Biochemist: Which surface does this nanobody cover on its target, the HTH hxlR-type domain-containing protein from Paenibacillaceae?

The target sequence is: MPVQPSECPVESVISILSGRWKIPIYRYLFNNNRPVRYSELHRHLPSISKKMLTEQLRELERDGIIERKSYPEPRPRVEYTLTSSGRSMIVFLDQMSDWGQHHNQNKRDEREDII

The starting nanobody is: QVQLVESGGGMVQPGGSLRLSCAASGFTFSKYNMSWVRRAPGKGPEWVSVINQDGSITSYADSVEGRFTISRDNAKNTLYLQMNSLKPEDTALYYCARLPFLSGEGRSYWGQGTQVTVSS

Co-folded model of the target and the binder:
């Protein structure tokens, strides 16, 4: 019997990480290891619109990768952190990065063989 | 050539302590986030801890937080992991690593690993 696409664990992970800003947001939150304000994320992700940032953060929160903390007193602010589930992704994200670098290196090496 | 050489592993009873060291060479150590990753028998790699370039920011897996402390000495090109209150589940091969995802650099680099065995 063919496997339904929504039942594939790899396709599920790809869906969670789908979005051009998901990985940059994740990396920043992981590296800083503290609650991070919305304005700080916006400042450190050049060229992202506020609409796009809000949408990407909402999706990550919906998928359980980040959590949103609101601090109404004494100063209203919203901050974001990685969940435990979100932090656990680091192992396979690093493996994906390593594979991608190897793949890109092979393509560069093939082009440099002419000389 | 990037090289990472771990040391300080050994056998210890539950509740004991060990300090791991990692000597780094072949790159500008102070420019990179550094990590400890462990691999228990029959299991895949598990991230343990990361420290940023100047040591001001550290992060730990939930399973080790409060018991392990990562530190670095950039003058000596050395990464450390102080492991206290060790449990049998901490038994693993521990690797010093420079991981490309966290550093924004290309290739991952790992040491050969140092064995930590916690048993009664």

Structural biologist: It covers a mostly helical patch, where hydrophobic side chains lie between a run of asparagines and a pair of aspartates. All structures and binding effects discussed here are computed rather than measured. Numbering is sequential along each chain and follows no antibody scheme.

Biochemist: The first step combines I51S and I57E in CDR2 with P100G in CDR3. What happens?

Structural biologist: Binder Ile51 has no lasting contact, Ile57 rests against target Asn32 and Asn33, and Pro100 against target Asp94 and Ser97. The variant is predicted to bind more tightly and becomes the parent sequence, the basis for further replacements. Ser51 grazes target Asn33, while Glu57 forms a salt bridge with target Arg34. The Gly100 backbone hydrogen-bonds to target Asp94, and that of binder Gly106 to target Ser97 and Asp98. Glycine supplies the backbone NH that proline lacks, which may help, though no replacement is tested alone.

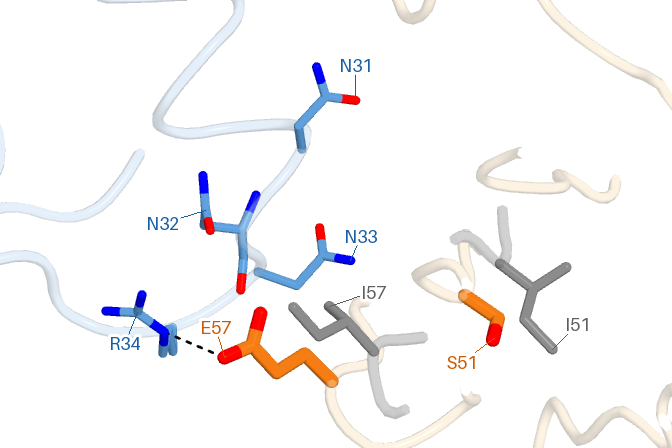
I57E and I51S beside target Asn32, Asn33 and Arg34, with old side chains gray, new ones orange and target residues blue. Dashes in these pictures mark polar contacts in a single prediction; only those that persist from model to model count as bonds in the text.

Biochemist: What about N52D, F101S and G106Q?

Structural biologist: Binder Asn52 only brushes target Asn31 and Asn33, and Gly106 makes those backbone bonds. Phe101 nestles among target Ile23, Tyr26, Arg27, Ile90, Leu93, Asp94 and Ser97. Computed binding goes down. The nanobody shifts, Asp52 stays peripheral, Ser101 merely skims target Asn31, and Gln106 finds no stable partner. Serine is probably too small and polar to fill the ring's pocket.

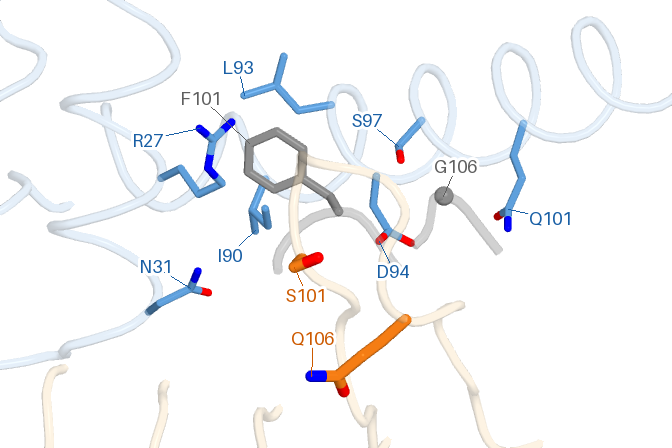
F101S and G106Q with target Arg27, Ile90, Leu93, Asp94 and Ser97.

Biochemist: How do G100K and G106R fare?

Structural biologist: Both binder glycines hydrogen-bond through their backbones to the target helix carrying Asp94 and Asp98. This step ranks worse. Those bonds disappear, and neither new positive charge pairs with an aspartate. Binder Trp47 also loses contact with target Phe30. Long side chains may prevent the loop from lying close to the helix.

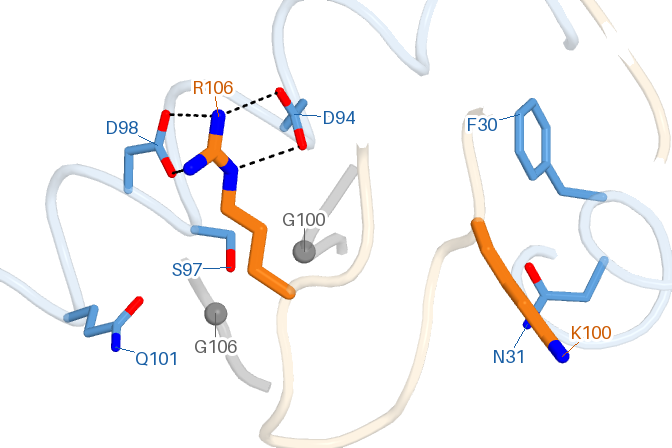
G100K and G106R with target Asn31, Asp94, Asp98 and Gln101.

Biochemist: And F101M, L102F and S108Y together?

Structural biologist: Binder Phe101 fills its pocket, Leu102 lies against target Phe30, Asn31 and Ile90, and Ser108 hydrogen-bonds to target Asp94 and Asp98. The variant is far less likely to bind, by the model. It has no reliable placement, so new contacts cannot be described. Reshaping several CDR3 anchors at once plausibly spoils the fit.

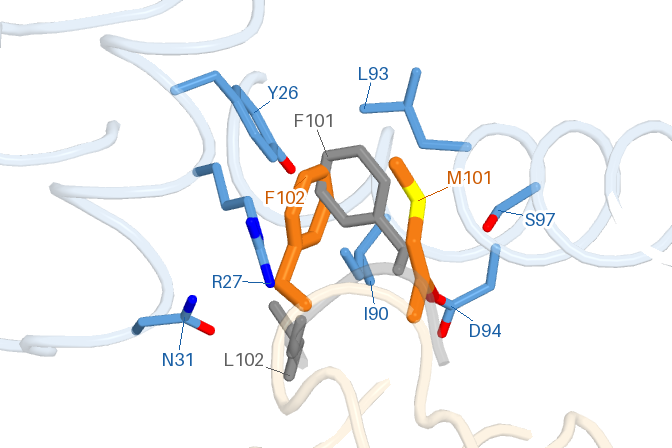
F101M and L102F with target Tyr26, Arg27, Asn31 and Ile90.

Biochemist: What comes of L99V with R107Q?

Structural biologist: Binder Leu99 leans on target Asp94, while Arg107 only grazes target Asp98 and Gln101. The pair is predicted to destabilize the complex greatly. Val99 touches target Ile90 and Asp94, Gln107 stays marginal, and binder Gly106 loses its bond to target Ser97. These small changes hardly explain so large a drop, although valine's branching near the backbone might distort the loop.

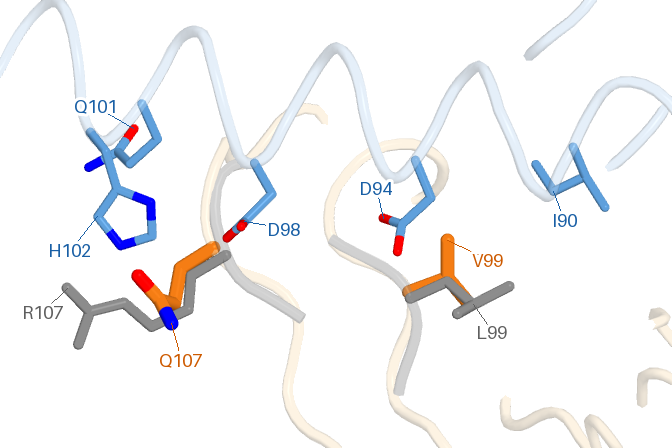
L99V and R107Q with target Ile90, Asp94, Asp98 and Gln101.

Biochemist: Next come E57Y, G100K and F101Y. What do they do?

Structural biologist: In the parent sequence, Glu57 pairs with target Arg34, Gly100 bonds to target Asp94, and Phe101 occupies the pocket. The variant is predicted to bind more weakly. Tyr57 touches Arg34 without a salt bridge, and Tyr101 stays in the pocket but loses the backbone bond to target Arg27. Lys100 keeps the Asp94 bond and reaches target Ser97 and Gln101, while binder Gly106 loses its backbone bonds. The added contacts apparently fail to repay those losses.

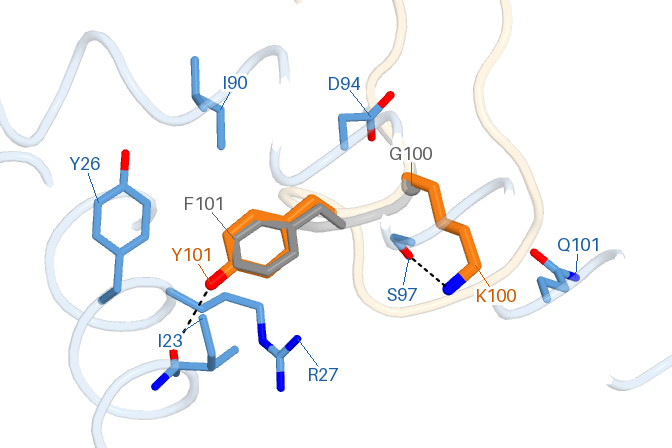
F101Y and G100K with target Tyr26, Arg27, Asp94, Ser97 and Gln101.

Biochemist: What follows from S59W and L102Q?

Structural biologist: Binder Ser59 sits against target Asn33, and Leu102 spans target Phe30, Asn31 and Ile90. This step ranks worse. Trp59 finds no additional partner. Gln102 adds a hydrogen bond to Asn31 but gives up Ile90, and the binder's own Asn33 loses its bond to target Asn31. A polar amide probably suits this hydrophobic patch less well than leucine.

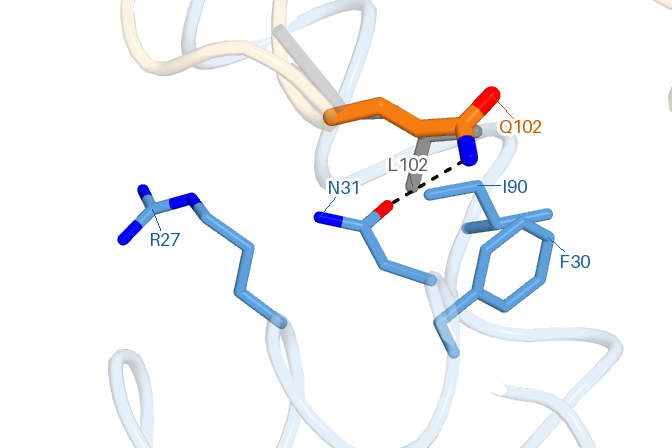
L102Q with target Phe30, Asn31 and Ile90.

Biochemist: How about E57I with R107P?

Structural biologist: Binder Glu57 holds the salt bridge to target Arg34, and Arg107 lies at the fringe, near target Asp98 and Gln101. Computed binding goes up, making this the parent sequence. The restored Ile57 rests on target Asn32, and Pro107 remains peripheral. Binder Gly106 trades its earlier bonds for one to target Gln101, and Ser108 gains one to target Asp98. The salt bridge thus seems dispensable. Proline may steady the loop, though its share cannot be separated.

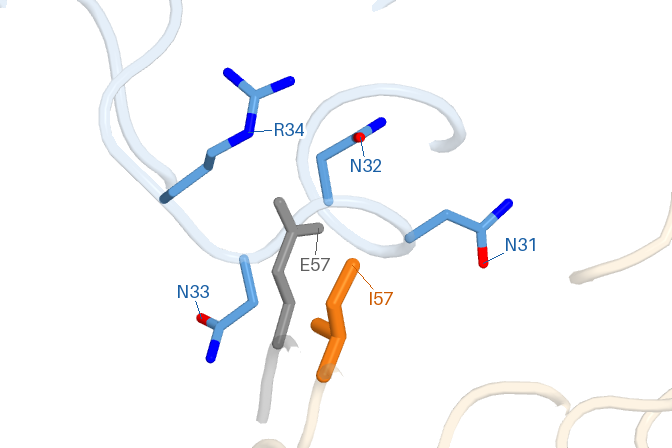
E57I with target Asn32, Asn33 and Arg34.

Biochemist: What do N33T in CDR1 and E105S in CDR3 do?

Structural biologist: Binder Asn33 hydrogen-bonds to target Asn31, and Glu105 just brushes target Gln101. The replacements are predicted to stabilize the complex, and both join the parent sequence. Thr33 and Ser105 only skim those same partners, so the contacts do not explain the gain. Removing a negative charge near the target's acidic helix is one possibility.

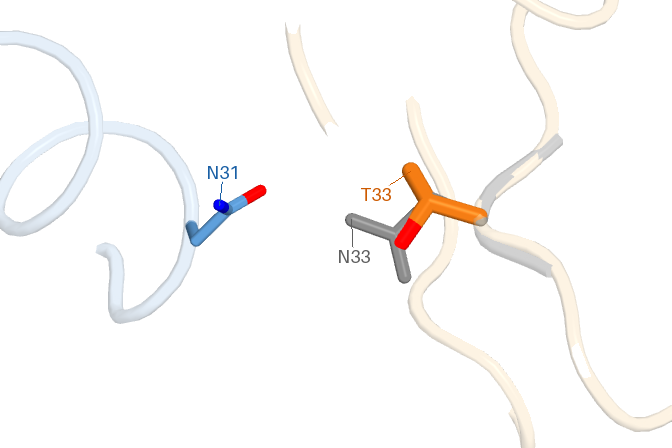
Binder replacement N33T beside target Asn31.

Biochemist: And L99D with G106H?

Structural biologist: Binder Leu99 lies against target Asp94, and Gly106 now makes only glancing contact with target Gln101. The variant ranks far worse, and no dependable bound arrangement emerges. Asp99 would put a negative charge beside Asp94, so repulsion is a reasonable guess, and histidine may also disturb the loop.

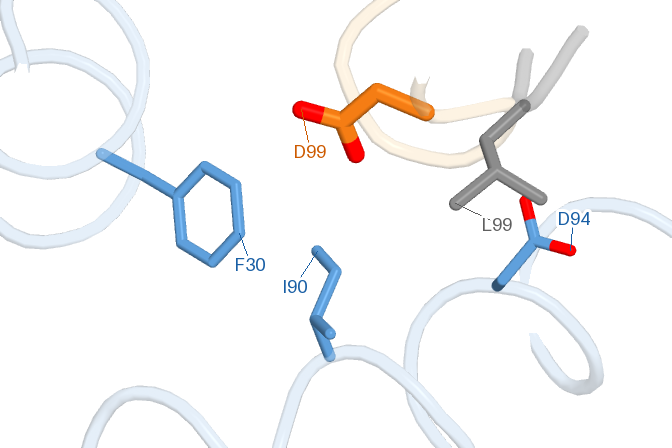
L99D with target Phe30, Ile90 and Asp94.

Biochemist: What is the result of V50L, G100L and P107H?

Structural biologist: Binder Val50 touches target Phe30, Gly100 bonds to target Asp94, and Pro107 sits at the rim. Predicted binding is weaker. Leu50 keeps its partner, Leu100 adds contact with target Ser97 and Gln101, and His107 stays marginal. However, binder Phe101 loses target Ser97, and Leu102 loses its backbone bond to target Asn31. The extra bulk may nudge these anchors out of place.

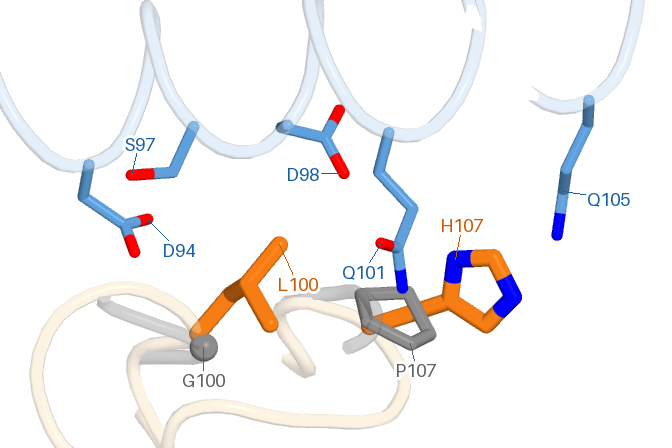
G100L and P107H with target Asp94, Ser97, Asp98 and Gln101.

Biochemist: How does F101L with P107R compare?

Structural biologist: Binder Phe101 reaches across the pocket to target Ile23 and Tyr26, whereas Pro107 scarcely meets the target. Computed binding goes down sharply. Leu101 keeps the backbone bonds but no longer reaches target Ile23, Tyr26 or Ser97. Arg107 adds little, and binder Ile57 leaves target Asn32. Hydrophobicity alone seems insufficient for this pocket, though losing proline may contribute.

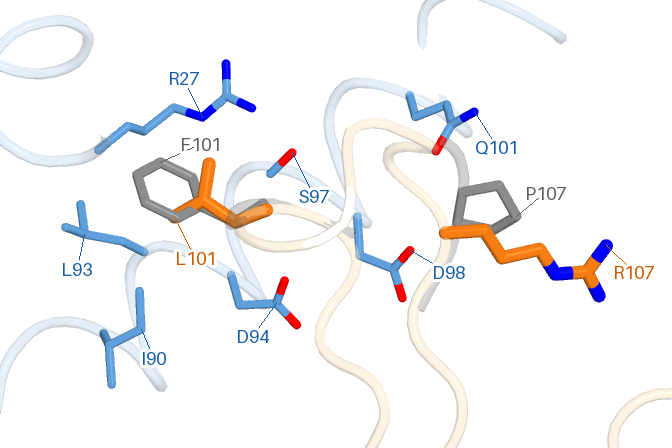
F101L and P107R with target Arg27, Ile90, Leu93, Asp94 and Asp98.

Biochemist: What about L99I and F101M?

Structural biologist: Binder Leu99 and Phe101 both touch target Asp94, the latter from within the pocket. The variant is predicted to bind much more weakly. Ile99 adds contact with target Ile90, while Met101 loses packing against target Ile23, Arg27 and Ser97. A flexible chain probably substitutes poorly for a flat ring, and isoleucine branches near the backbone just as valine does.

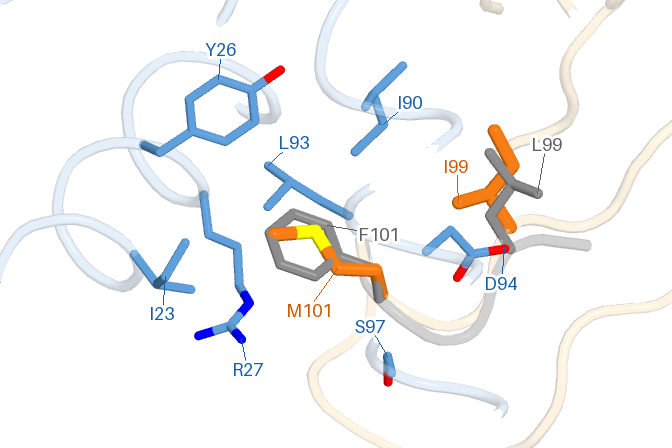
F101M and L99I with target Ile23, Tyr26, Arg27, Ile90 and Asp94.

Biochemist: Where do S59N and L99R lead?

Structural biologist: Binder Ser59 hydrogen-bonds to target Asn33, and Leu99 rests on target Asp94. This step ranks far worse, even though Arg99 forms salt bridges with target Asp94 and Asp98. Asn59 lacks serine's hydrogen bond, binder Gly100 loses its bond to Asp94, and framework Pro45 and Trp47 part from target Val91 and Arg87, respectively. Accommodating arginine may cost more than its charge pairing returns.

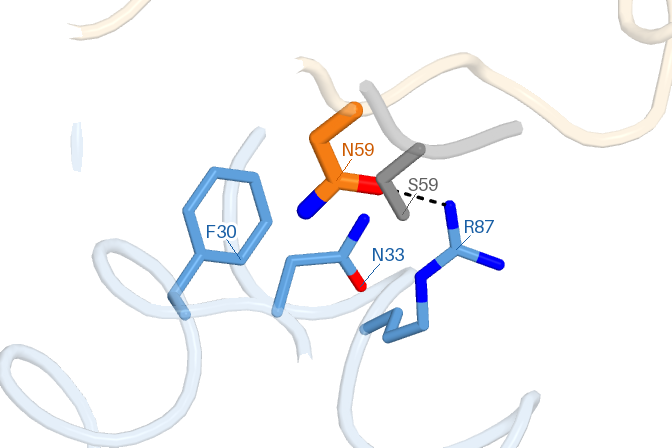
S59N with target Phe30, Asn33 and Arg87.

Biochemist: And I57F with P107R?

Structural biologist: Binder Ile57 contacts target Asn32, and Pro107 grazes target Asp98 and Gln101. The variant is less likely to bind, by the model. Phe57 lies against target Asn33 and Arg34 instead, Arg107 stays at the edge, and binder Ser108 loses its backbone bond to Asp98. That could reflect a looser loop without proline, but either replacement might be responsible.

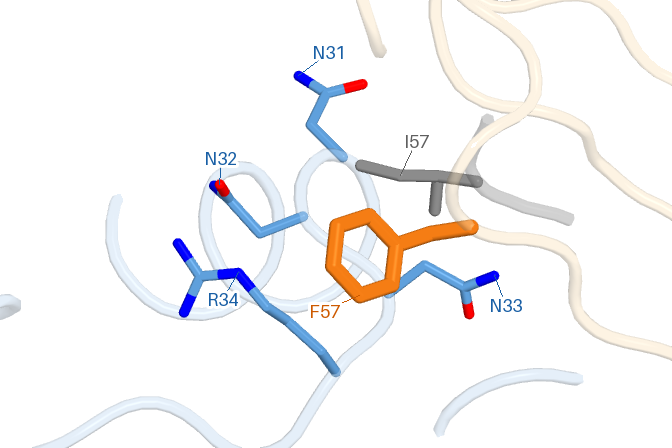
I57F with target Asn32, Asn33 and Arg34.

Biochemist: What happens with G100P, S105T and G106H?

Structural biologist: Binder Gly100 bonds to target Asp94, while Ser105 and Gly106 lightly touch target Gln101. Computed binding falls steeply, and the nanobody's position becomes uncertain. Proline cannot donate a backbone hydrogen bond, but the starting design accommodates it, so it is probably not the whole cause. His106 is also suspect, since neither variant carrying it docks convincingly.

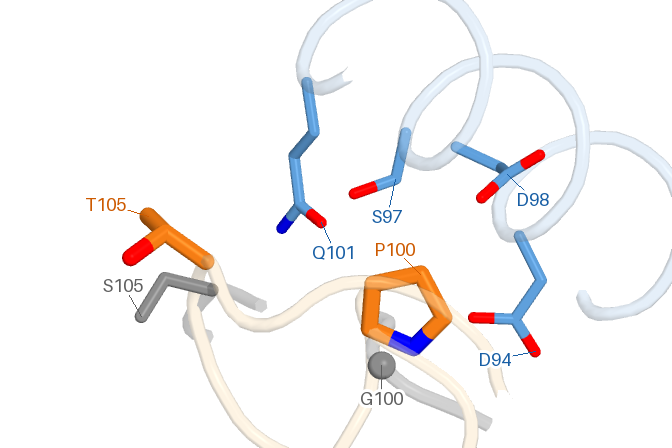
G100P and S105T with target Asp94, Ser97, Asp98 and Gln101.

Biochemist: How do I57E and L99G turn out?

Structural biologist: Binder Ile57 meets target Asn32, and Leu99 meets target Asp94. The pair is predicted to destabilize the complex severely, leaving no trustworthy contacts to inspect. Because an earlier parent sequence carries Glu57, the likelier cause is removal of the leucine side chain, which may support CDR3.

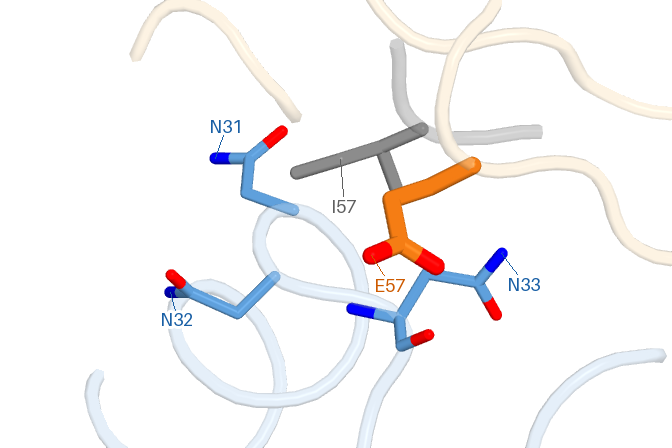
I57E with target Asn31, Asn32 and Asn33.

Biochemist: What about L102H with S108Y?

Structural biologist: Binder Leu102 covers target Phe30 and Ile90, and Ser108 bonds to target Asp94 and Asp98. The variant is much less likely to bind, by the model, and its binding geometry is unresolved. Histidine may be too polar for the hydrophobic patch, or tyrosine too large beside the aspartates.

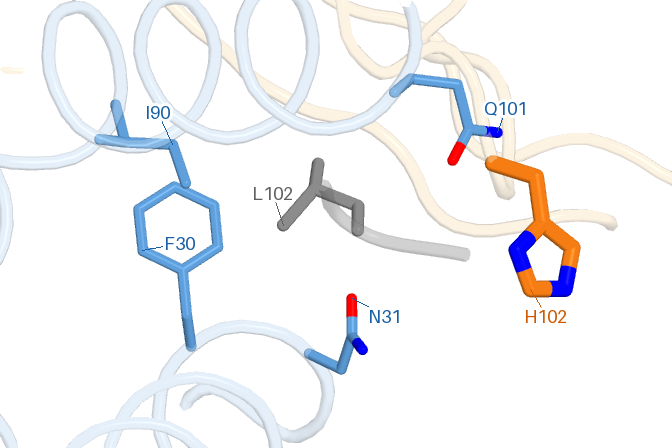
L102H, with the variant laid onto the parent sequence's pose, near target Phe30, Asn31 and Ile90.

Biochemist: Which design is best overall?

Structural biologist: The one from the ninth step, which ranks far better than the start, with moderate confidence in its predicted interface. It carries N33T, I51S, P100G, E105S and R107P, with position 57 back at isoleucine.

Its sequence is: QVQLVESGGGMVQPGGSLRLSCAASGFTFSKYTMSWVRRAPGKGPEWVSVSNQDGSITSYADSVEGRFTISRDNAKNTLYLQMNSLKPEDTALYYCARLGFLSGSGPSYWGQGTQVTVSS

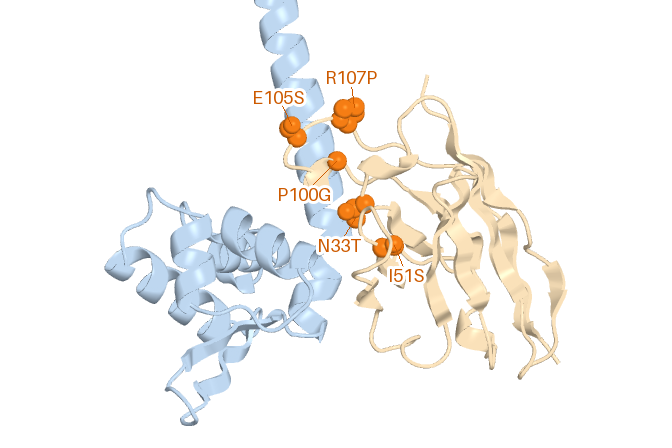
The whole final complex, with the target pale blue, the binder pale orange and side chains that differ from the start as orange spheres.

Biochemist: So what does this target want from a binder?

Structural biologist: The predictions favor a CDR3 with phenylalanine at 101 in the pocket, leucine at 102 over target Phe30 and Ile90, and leucine at 99 beside target Asp94. They also favor small residues along the acidic helix, with binder Gly100 and Ser108 supplying hydrogen bonds, and Gly106 and Pro107 perhaps shaping the loop. Binder Pro45, Trp47 and Val50 extend the hydrophobic contact, Ile57 through Ser59 meet target Asn32 and Asn33, and binder Asp62 pairs with target Ser84 and Arg87.

Since the replacements come in groups, individual preferences remain inferences. Still, the predictions argue against exchanging binder Leu99 or Phe101, even conservatively, making position 102 polar, or adding bulk at 100, 106 or 108. They favor preserving close packing and backbone hydrogen bonds over gaining salt bridges at their expense.